Walking through a nanobody design against a phosphate-binding protein

The target is the phosphate ABC transporter substrate-binding protein from Glaciecola sp.; the sequence used here may be only one domain of it. Proteins of this family capture phosphate and pass it to a membrane transporter. The binder is a nanobody, a single antibody domain that mostly grips with three loops: CDR1, CDR2 and CDR3. Every structure and every change in binding described below is a model's prediction, not a laboratory observation.

Target sequence: MGVLMHTRQNVLPKLTTAFALFVMFTGQLLLSSSVSAQNQLFIVVNSQSQLDLNKQQIRNVFMGSANNLGLEPVNLSTGDLCRTLFNLKVVGLTESRIQSYWAQMRFSGRMKPPKEVDTELEAIAFVSQNRNAIAYVSSVEALPETVKILFVVD

Starting nanobody: EVQLVESGGGLVQPGGSLRLSCAASGFTFGTVLAAWFRQAPGKEREGVSGILSSTGTTYYADSVKGRFTISSDNAKNTVYLQMNSLRPEDTAVYYCARFLLGGRSGSGRGDLDYWGKGTLVTVSS

In silico complex, binder last:
């Protein structure tokens, strides 16, 4: 970049090239500077839980393919930002694709989707009261002693 | 209260056609799979066809693909099953169902399934 911007032989093509690279570089900086680092995600379980799960196992629980673990997954409602983040970072699917997955599972008679609650506070309360519950939240500043962090997602 | 009422069953010759209807009354919220199941004598209930309310995506059992078509009329809250090229093995009681897949159920409990009473389809010469 610097050497080509320095050299003036065949000036118009080189200036055009340097301008294009500068615009693309400036555009990348603008996109980077608009990114917020507030997308934390915590997988929480009852403090009595003895399980140690990796991200793939957590995904399998929420998608109904790890029922032998005896866990009860709890989702936030559709449209919740924390749910959207969980779906993308842990499940690896959009909301629409997750709904299509559960439609197929219901059509084939296999299983029902996880229960839904409206708020992270309700999810924490459910986990606190149910030994087998697993949920996700965006904040852990005020977790009761009956709820612990199982896994931190980025 | 959600109620599902099937209609359009009856006796038809092999190769014939029937159109089943499932009218729903009451309100349901959220994403719903509207589906047809059937149960033949001595067999377990099996999925026949479904349609997802959020996308219009359709589902078919392999045994009916190309012969059966599911559709919906949201203004009438009604789902249809067009059954063509009927065979004796299509003889069954056909049930309409609605499964809530996402959205508000209130308490978060899993009682999200609603079933009709069924309509008999007999395919026989």
């Amino acid at each position: 970049m610097g050497v080509l911007m320095h050299t003036r032989q065949n000036v118009l093509p080189k200036l055009t090239t340097a301008f294009a690279l500068f615009v693309m570089f400036t555009g990348q900086l603008l996109l980077s500077s608009s990114v917020s680092a507030q997308n934390q995600l915590f997988i929480v379980v009852n403090s009595q839980s003895q399980l140690d799960l990796n991200k793939q196992q957590i995904r399998n629980v929420f998608m109904g393919s790890a029922n032998n673990l005896g866990l009860e997954p709890v989702n936030l409602s559709t449209g919740d930002l924390c749910r959207t983040l969980f779906n993308l970072k842990v499940v690896g699917l959009t909301e629409s694709r997750i709904q299509s997955y559960w439609a197929q599972m219901r059509f084939s008679g296999r299983m029902k989707p996880p229960k839904e609650v409206d708020t992270e506070l309700e999810a924490i309360a459910f986990v606190s009261q149910n030994r087998n519950a697993i949920a996700y939240v965006s904040s852990v500043e005020a977790l009761p002693e009956t709820v612990k962090i199982l896994f931190v997602v980025d | 209260e959600v109620q599902l009422v099937e209609s359009g069953g009856g006796l038809v010759q092999p190769g014939g056609s029937l159109r089943l209807s499932c009218a729903a009354s009451g309100f349901t919220f959220g994403t719903v799979l509207a589906a047809w199941f059937r149960q033949a004598p001595g067999k377990e209930r099996e999925g026949v066809s479904g349609i997802l309310s959020s996308t219009g995506t359709t589902y078919y059992a392999d045994s009916v693909k190309g012969r059966f078509t599911i559709s919906s009329d949201n203004a009438k809250n009604t789902v249809y099953l067009q059954m063509n090229s009927l065979r004796p093995e299509d003889t069954a009681v056909y049930y309409c169902a609605r499964f809530l897949l996402g959205g508000r159920s209130g308490s978060g409990r899993g009682d999200l399934d609603y079933w009709g009473k069924g309509t008999l389809v007999t395919v026989s010469s």

Numbering simply runs along each chain, without an antibody numbering scheme. The target site combines helices with neighboring loops. Its helices offer a greasy area, including W102, A103 and F107, alongside polar S96, Q99 and S100 and charged R83 and R106. The loops add P113, P114, K115, E116 and D118, so both greasy and charged side chains could find partners.

In the starting model, binder L33 in CDR1 and Y59 in CDR2 packed against the target's A103 and F107, while S54 in CDR2 hydrogen-bonded to Q99. In CDR3, F99 lay against R106, L101 against W102 and A103, and two charged residues formed salt bridges: R104 with D118, and D113 with R106. Each trial below altered the incumbent, meaning the best design so far.

Trial 1. The substitutions were L52Y + R104L, in CDR2 and CDR3. Together they came out far behind in the prediction, and the starting design remained the incumbent. L52 had packed on the target's A103, and R104 had paired with D118 and hydrogen-bonded to S77. The model found no dependable placement for the variant, so its new contacts are unknown. Uncharged leucine cannot replace the salt bridge to D118, which may have contributed, but the pair was not separated.

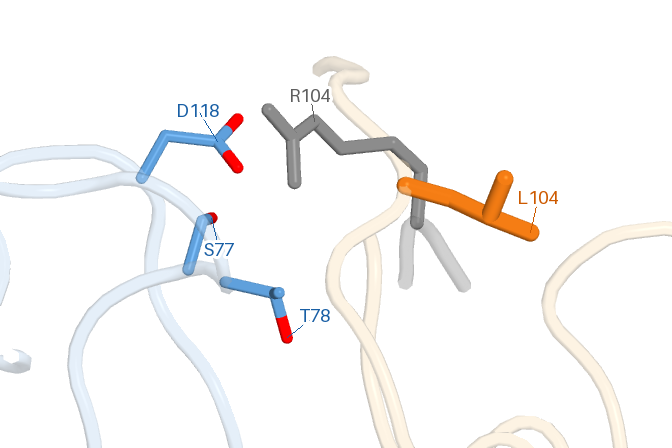
R104L near the target's S77, T78 and D118, with the old side chain in gray, the new one in orange and the target's residues in blue. Here and below, any dashes link polar atoms that lie close in one sampled model; the text follows the consensus of the predictions, so the two can differ.

Trial 2. This trial combined L33V + G103N + S107E + D113I, one substitution in CDR1 and three in CDR3. The set was predicted to be strongly harmful, and the incumbent stayed. Before the change, L33 packed on the target's A103 and F107, the backbone of G103 hydrogen-bonded to E116, and D113 paired with R106; S107 had no steady contact. No trustworthy pose emerged for the variant. Losing the negative charge opposite R106 is a plausible factor, though four simultaneous changes cannot be untangled.

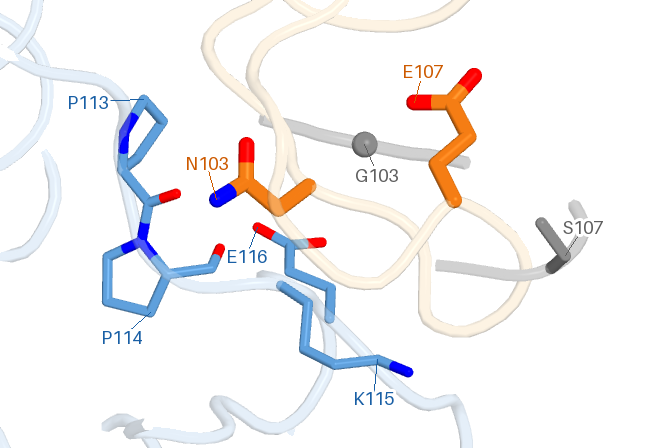
G103N and S107E near the target's P113, P114, K115 and E116, with the variant laid onto the earlier design's pose.

Trial 3. The single substitution was F99L, in CDR3. It was predicted to improve binding, and L99 was carried forward in a new incumbent. Leucine still packed on the target's R106, as phenylalanine had. Nearby, the backbone of L100 gained a hydrogen bond to R106, while the backbone of G103 lost its bond to E116. The smaller, non-aromatic side chain may simply fit better here.

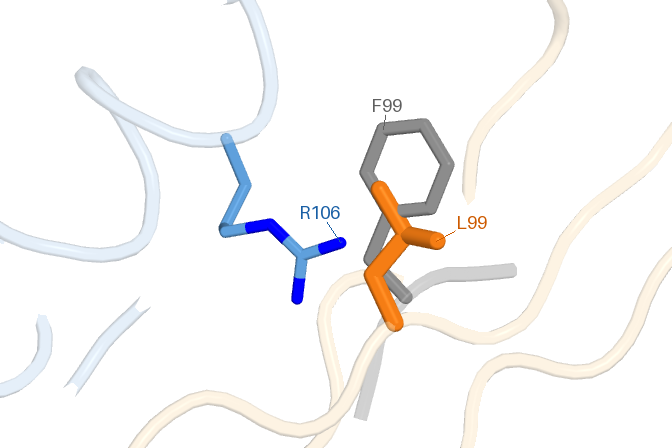
F99L beside the target's R106.

Trial 4. The substitutions were S54H + D113W, in CDR2 and CDR3. The result was a large predicted loss, leaving the incumbent in place. S54 had hydrogen-bonded to the target's Q99, and D113 had formed a salt bridge with R106. The variant had no reliable modelled position. Tryptophan carries no negative charge to pair with R106, a likely part of the problem, but the share due to S54H is unknown.

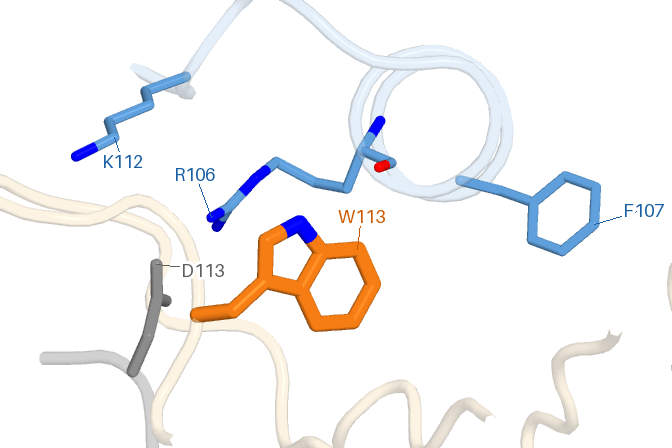
D113W near the target's R106, F107 and K112, with the variant laid onto the earlier design's pose.

Trial 5. Here G103I + S105V changed two nearby CDR3 positions. The pair came out ahead in the prediction, and both substitutions joined the incumbent. G103 had only grazed the target's P113, P114 and E116, and S105 had made no steady contact. Afterwards, the backbones of I103 and V105 each hydrogen-bonded with the backbone of E116, and V105 also packed on K115, V117 and F126. A greasy valine plausibly suits F126 better than polar serine, although the trial does not divide the gain between the two changes.

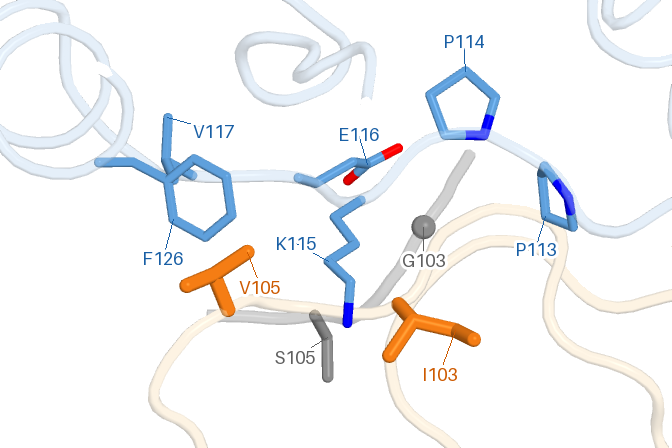
G103I and S105V near the target's P113, P114, K115, E116, V117 and F126.

Trial 6. The substitutions were L99Y + R104S, both in CDR3. They were predicted to impair binding severely, and the incumbent was kept. L99 had packed on the target's R106, and R104 had formed a salt bridge with D118. The modelled complex was too uncertain to show what replaced these contacts. Serine has no positive charge to offer D118, which may account for some of the loss; L99Y could account for some too.

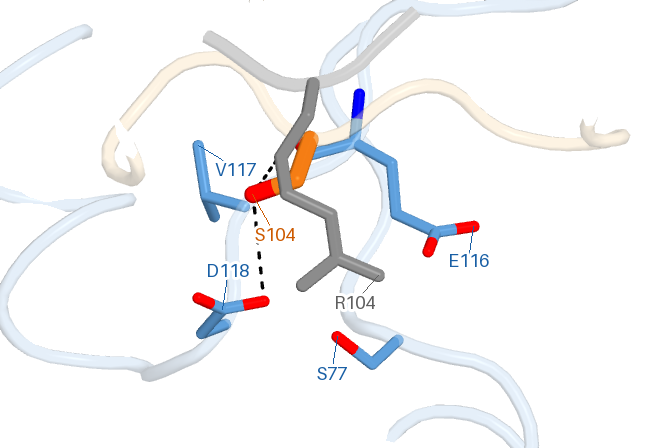
R104S near the target's S77, E116, V117 and D118.

Trial 7. Four substitutions were made together: G30S + T31N in CDR1 and L100V + D111G in CDR3. The group gave a predicted gain, and all four were carried forward. The contacts do not explain why. Positions 30 and 111 had no steady target contact before or after. T31 had packed on the target's Q99, whereas N31 only brushed T78 and Q99. V100 kept the hydrogen bond from its backbone to R106. No single change can claim the gain.

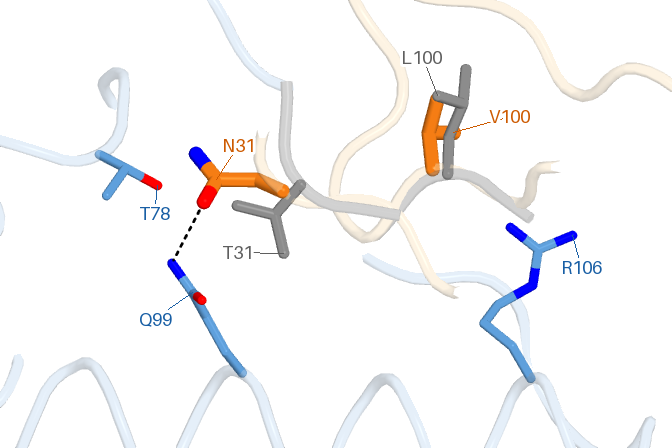
T31N and L100V near the target's T78, Q99 and R106.

Trial 8. The substitutions were L99Y + D113Q, at two CDR3 positions that both meet the target's R106. The pair fell far behind in the prediction, and the incumbent did not change. L99 had packed on R106, while D113 had held it through a salt bridge. No confident arrangement was available for the replacements. Glutamine is polar but uncharged, so the lost charge pairing is one plausible cause; the tyrosine's effect cannot be isolated.

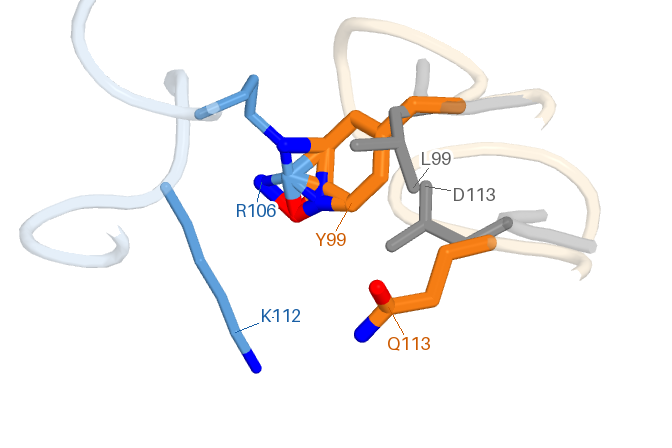
L99Y and D113Q near the target's R106 and K112.

Trial 9. The single substitution was I103D, in CDR3. It produced a predicted loss, and I103 was retained. Isoleucine had packed on the target's K112 and P113, with backbone-to-backbone hydrogen bonds to P114 and E116. Aspartate kept only the backbone bond with E116. Swapping a greasy side chain for a negative one probably cost the packing, and the change was tested alone, so the predicted loss belongs to it.

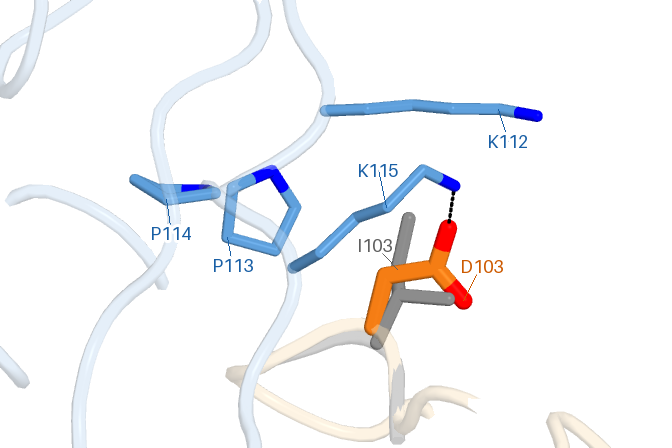
I103D near the target's K112, P113, P114 and K115.

Trial 10. This trial paired Y59E in CDR2 with V105Q in CDR3. Together they were predicted to be very harmful, and the incumbent stood. Y59 had packed on the target's A103 and F107; E59 kept only F107. V105 had packed on K115, V117 and F126 and shared a backbone hydrogen bond with E116, but Q105 merely grazed K115. Both changes put more polar side chains against greasy surface, a reasonable explanation that still leaves their separate costs unknown.

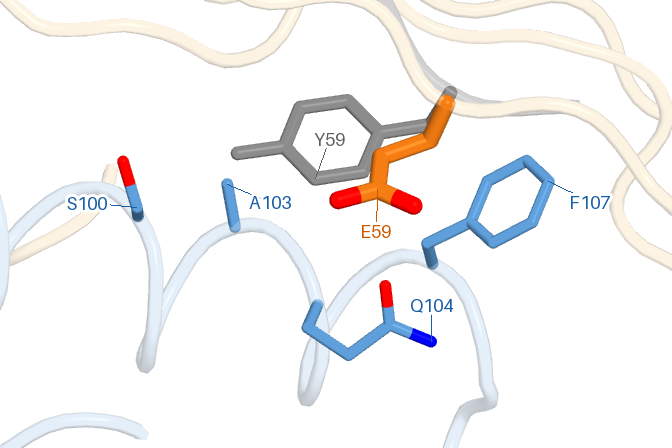
Y59E near the target's S100, A103, Q104 and F107.

Trial 11. The substitutions were I103D + R104A, neighbors in CDR3. The pair suffered a large predicted loss, and the incumbent remained. D103 gave up the packing on the target's K112 and P113, though it formed a salt bridge with K115 and kept its backbone bonds to P114 and E116. R104 had bonded to S77 and paired with E116 and D118; A104 only skimmed E116. V105 also lost V117. I103D alone had cost less in trial 9, so adding R104A deepened the predicted loss, probably because alanine has no charge.

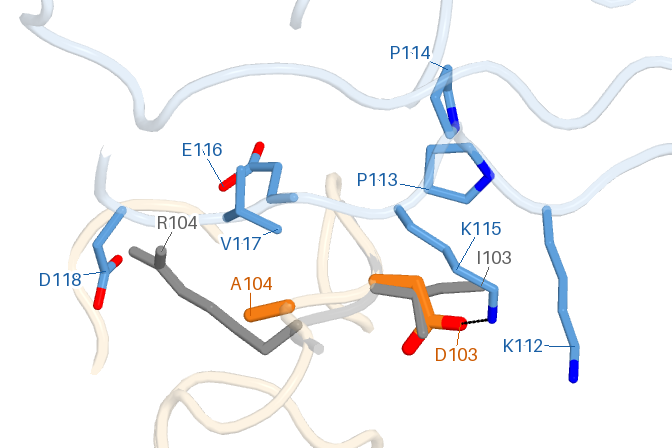
I103D and R104A near the target's K112, P113, P114, K115, E116, V117 and D118.

Trial 12. The single substitution was L33Y, in CDR1. It was predicted to be strongly harmful, and L33 stayed. Leucine had packed on the target's A103, R106 and F107, whereas tyrosine kept only A103. The larger, more polar side chain may be a poorer match for this pocket of contacts.

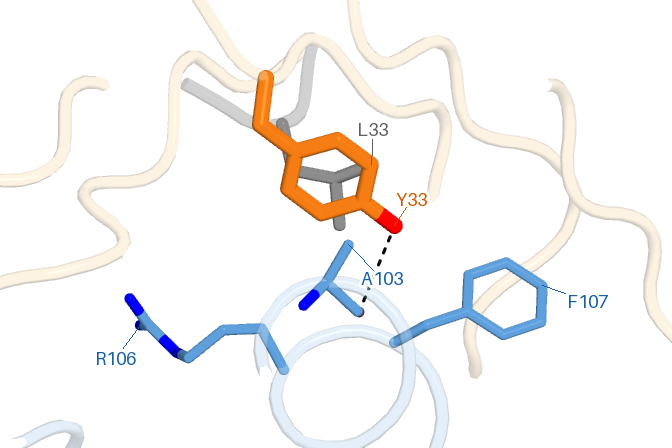
L33Y near the target's A103, R106 and F107, as modelled in trial 12.

Trial 13. The substitutions were T55V in CDR2 and G102Y in CDR3. The pair was predicted to be helpful, and both changes entered the incumbent. T55 had hardly met the target's S96; V55 packed on it. G102 had only grazed P113, P114 and E116, while Y102 packed on R83, P114 and E116 and hydrogen-bonded to R83. Elsewhere, T57 gained a hydrogen bond to S100 and R104 packed on E116, but I103 lost K112 and V105 lost V117. Tyrosine offers a broad ring and a polar group where glycine has no side chain, a likely advantage, though T55V may also have helped.

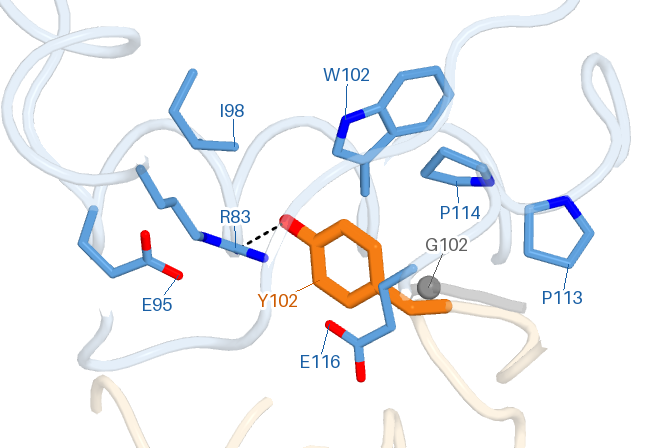
G102Y near the target's R83, E95, I98, W102, P113, P114 and E116.

Trial 14. This trial combined Y102P + R104G, both in CDR3. The outcome was a large predicted loss, so Y102 and R104 were kept. Y102 had bonded to and packed on the target's R83, with further packing on P114 and E116. R104 had packed on E116 and formed salt bridges with E116 and D118. The variant's pose was too unsure to read. The two changes removed an aromatic ring and a positive charge, either of which could matter.

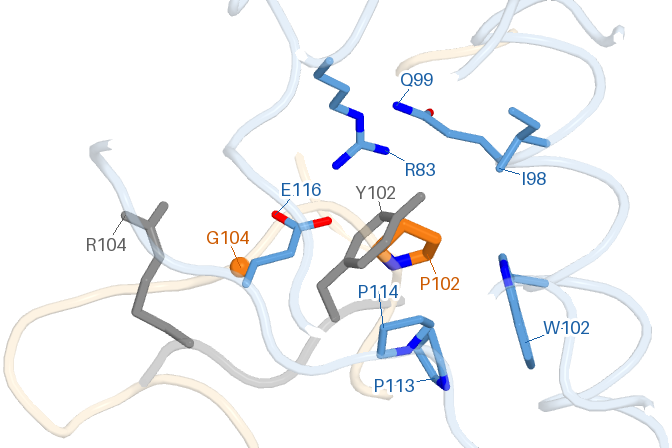
Y102P and R104G near the target's R83, I98, Q99, W102, P113, P114 and E116.

Trial 15. L33Y was tested alone again, now on the incumbent that included V55 and Y102. It came out behind in the prediction, and L33 was retained. Tyrosine packed on the target's A103 and R106, and its side chain hydrogen-bonded to the backbone of A103. It lost F107, however, and T57 lost its bond to S100. The new polar contact apparently did not repay the lost greasy one.

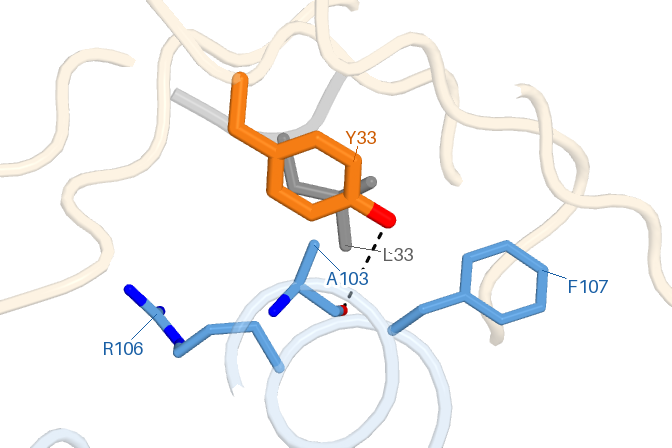
L33Y near the target's A103, R106 and F107, as modelled in trial 15.

Trial 16. The substitutions were L33Y + S107Y, in CDR1 and CDR3. They were predicted to impair binding greatly, and the incumbent held. L33 had packed on the target's A103, R106 and F107, while S107 had only light contact with D118 and E122. The variant could not be placed with confidence. Since L33Y alone cost less on this same incumbent, S107Y deepened the predicted loss, perhaps because its bulk was hard to accommodate.

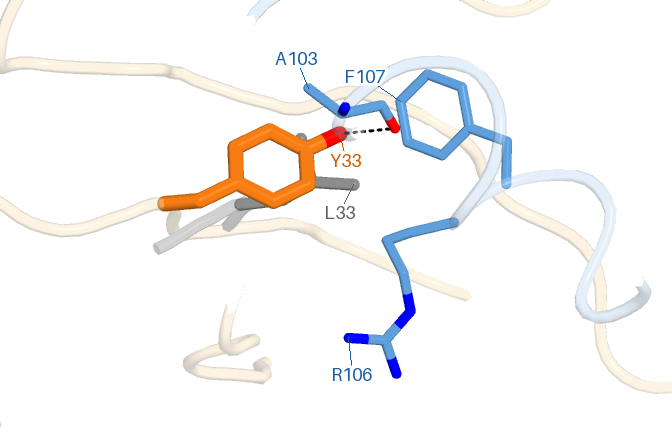
L33Y near the target's A103, R106 and F107, as modelled in trial 16 alongside S107Y.

Trial 17. The substitutions were V55Y in CDR2 and V105T in CDR3. The combination gave a predicted loss, and both valines remained. Y55 packed on the target's S96 and added Q99, but S54 lost its hydrogen bond to Q99. T105 kept K115 and the backbone bond with E116 but lost F126, and R104 no longer packed on E116. Threonine's greater polarity may suit F126 less well, although V55Y could share the blame.

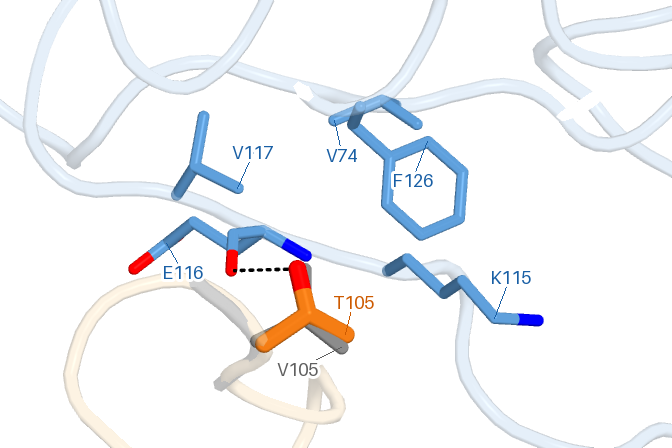
V105T near the target's V74, K115, E116, V117 and F126.

Trial 18. The final trial joined L101R + R104D, both in CDR3. The pair was predicted to be severely harmful, and neither change was adopted. L101 had packed on the target's Q99 and A103, and R104 had paired with E116 and D118. No dependable pose showed the replacements' contacts. Aspartate would set a negative charge against two others, a probable source of repulsion, but L101R may have contributed.

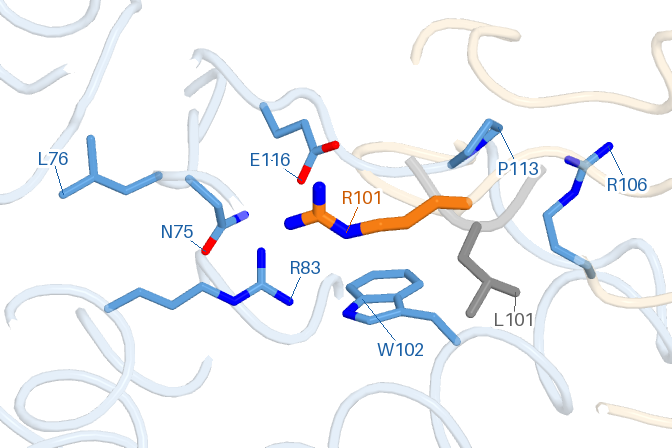
L101R near the target's N75, L76, R83, W102, R106, P113 and E116, with the variant laid onto the earlier design's pose.

The best design overall was therefore the incumbent from trial 13. It carries G30S, T31N, T55V, F99L, L100V, G102Y, G103I, S105V and D111G, and its binding is predicted to be far better than the starting design's.

Final nanobody: EVQLVESGGGLVQPGGSLRLSCAASGFTFSNVLAAWFRQAPGKEREGVSGILSSVGTTYYADSVKGRFTISSDNAKNTVYLQMNSLRPEDTAVYYCARLVLYIRVGSGRGGLDYWGKGTLVTVSS

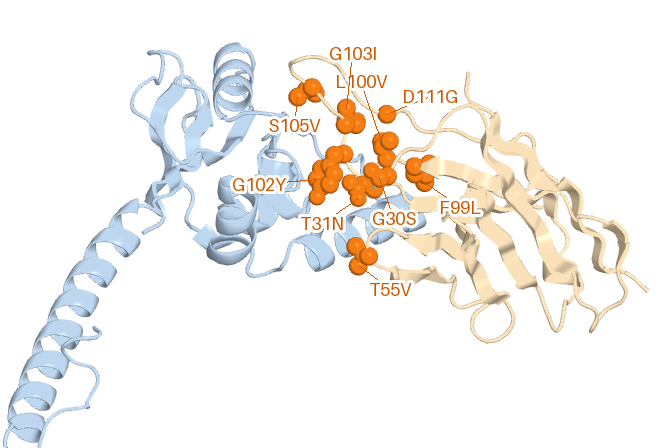
The whole final complex, with the target in pale blue, the binder in pale orange and the side chains that differ from the start shown as orange spheres.

What this target wants from a binder

The predictions favor a CDR3 that matches charge with charge. Binder D113 answers the target's R106, and R104 answers E116 and D118. Every replacement at either position accompanied a large predicted loss, always alongside other changes; the clearest evidence is that R104A worsened the I103D variant. Keep a negative side chain at 113 and a positive one at 104.

Between those charges, the predictions favor greasy side chains: leucine at 99, isoleucine at 103 and valine at 105. The preference for L99 over phenylalanine and for I103 over aspartate comes from single substitutions. That for V105 over serine, glutamine or threonine comes only from combinations. Y102 appears useful for its ring and its hydrogen bond to the target's R83, though it too was tested only in pairs.

On the helical side, leucine at 33 is favored over tyrosine, which fell behind twice when tested alone. Y59, L101 and V55 also offer suitable packing, while S54 can hydrogen-bond to Q99, but replacements there were tested only in company. Avoid removing or reversing the charges at 104 and 113, placing a negative side chain at 103, or enlarging L33 to tyrosine. Be wary of tyrosine at 99 and 107 as well. The gain from the trial 7 group remains unexplained, so it offers no firm rule.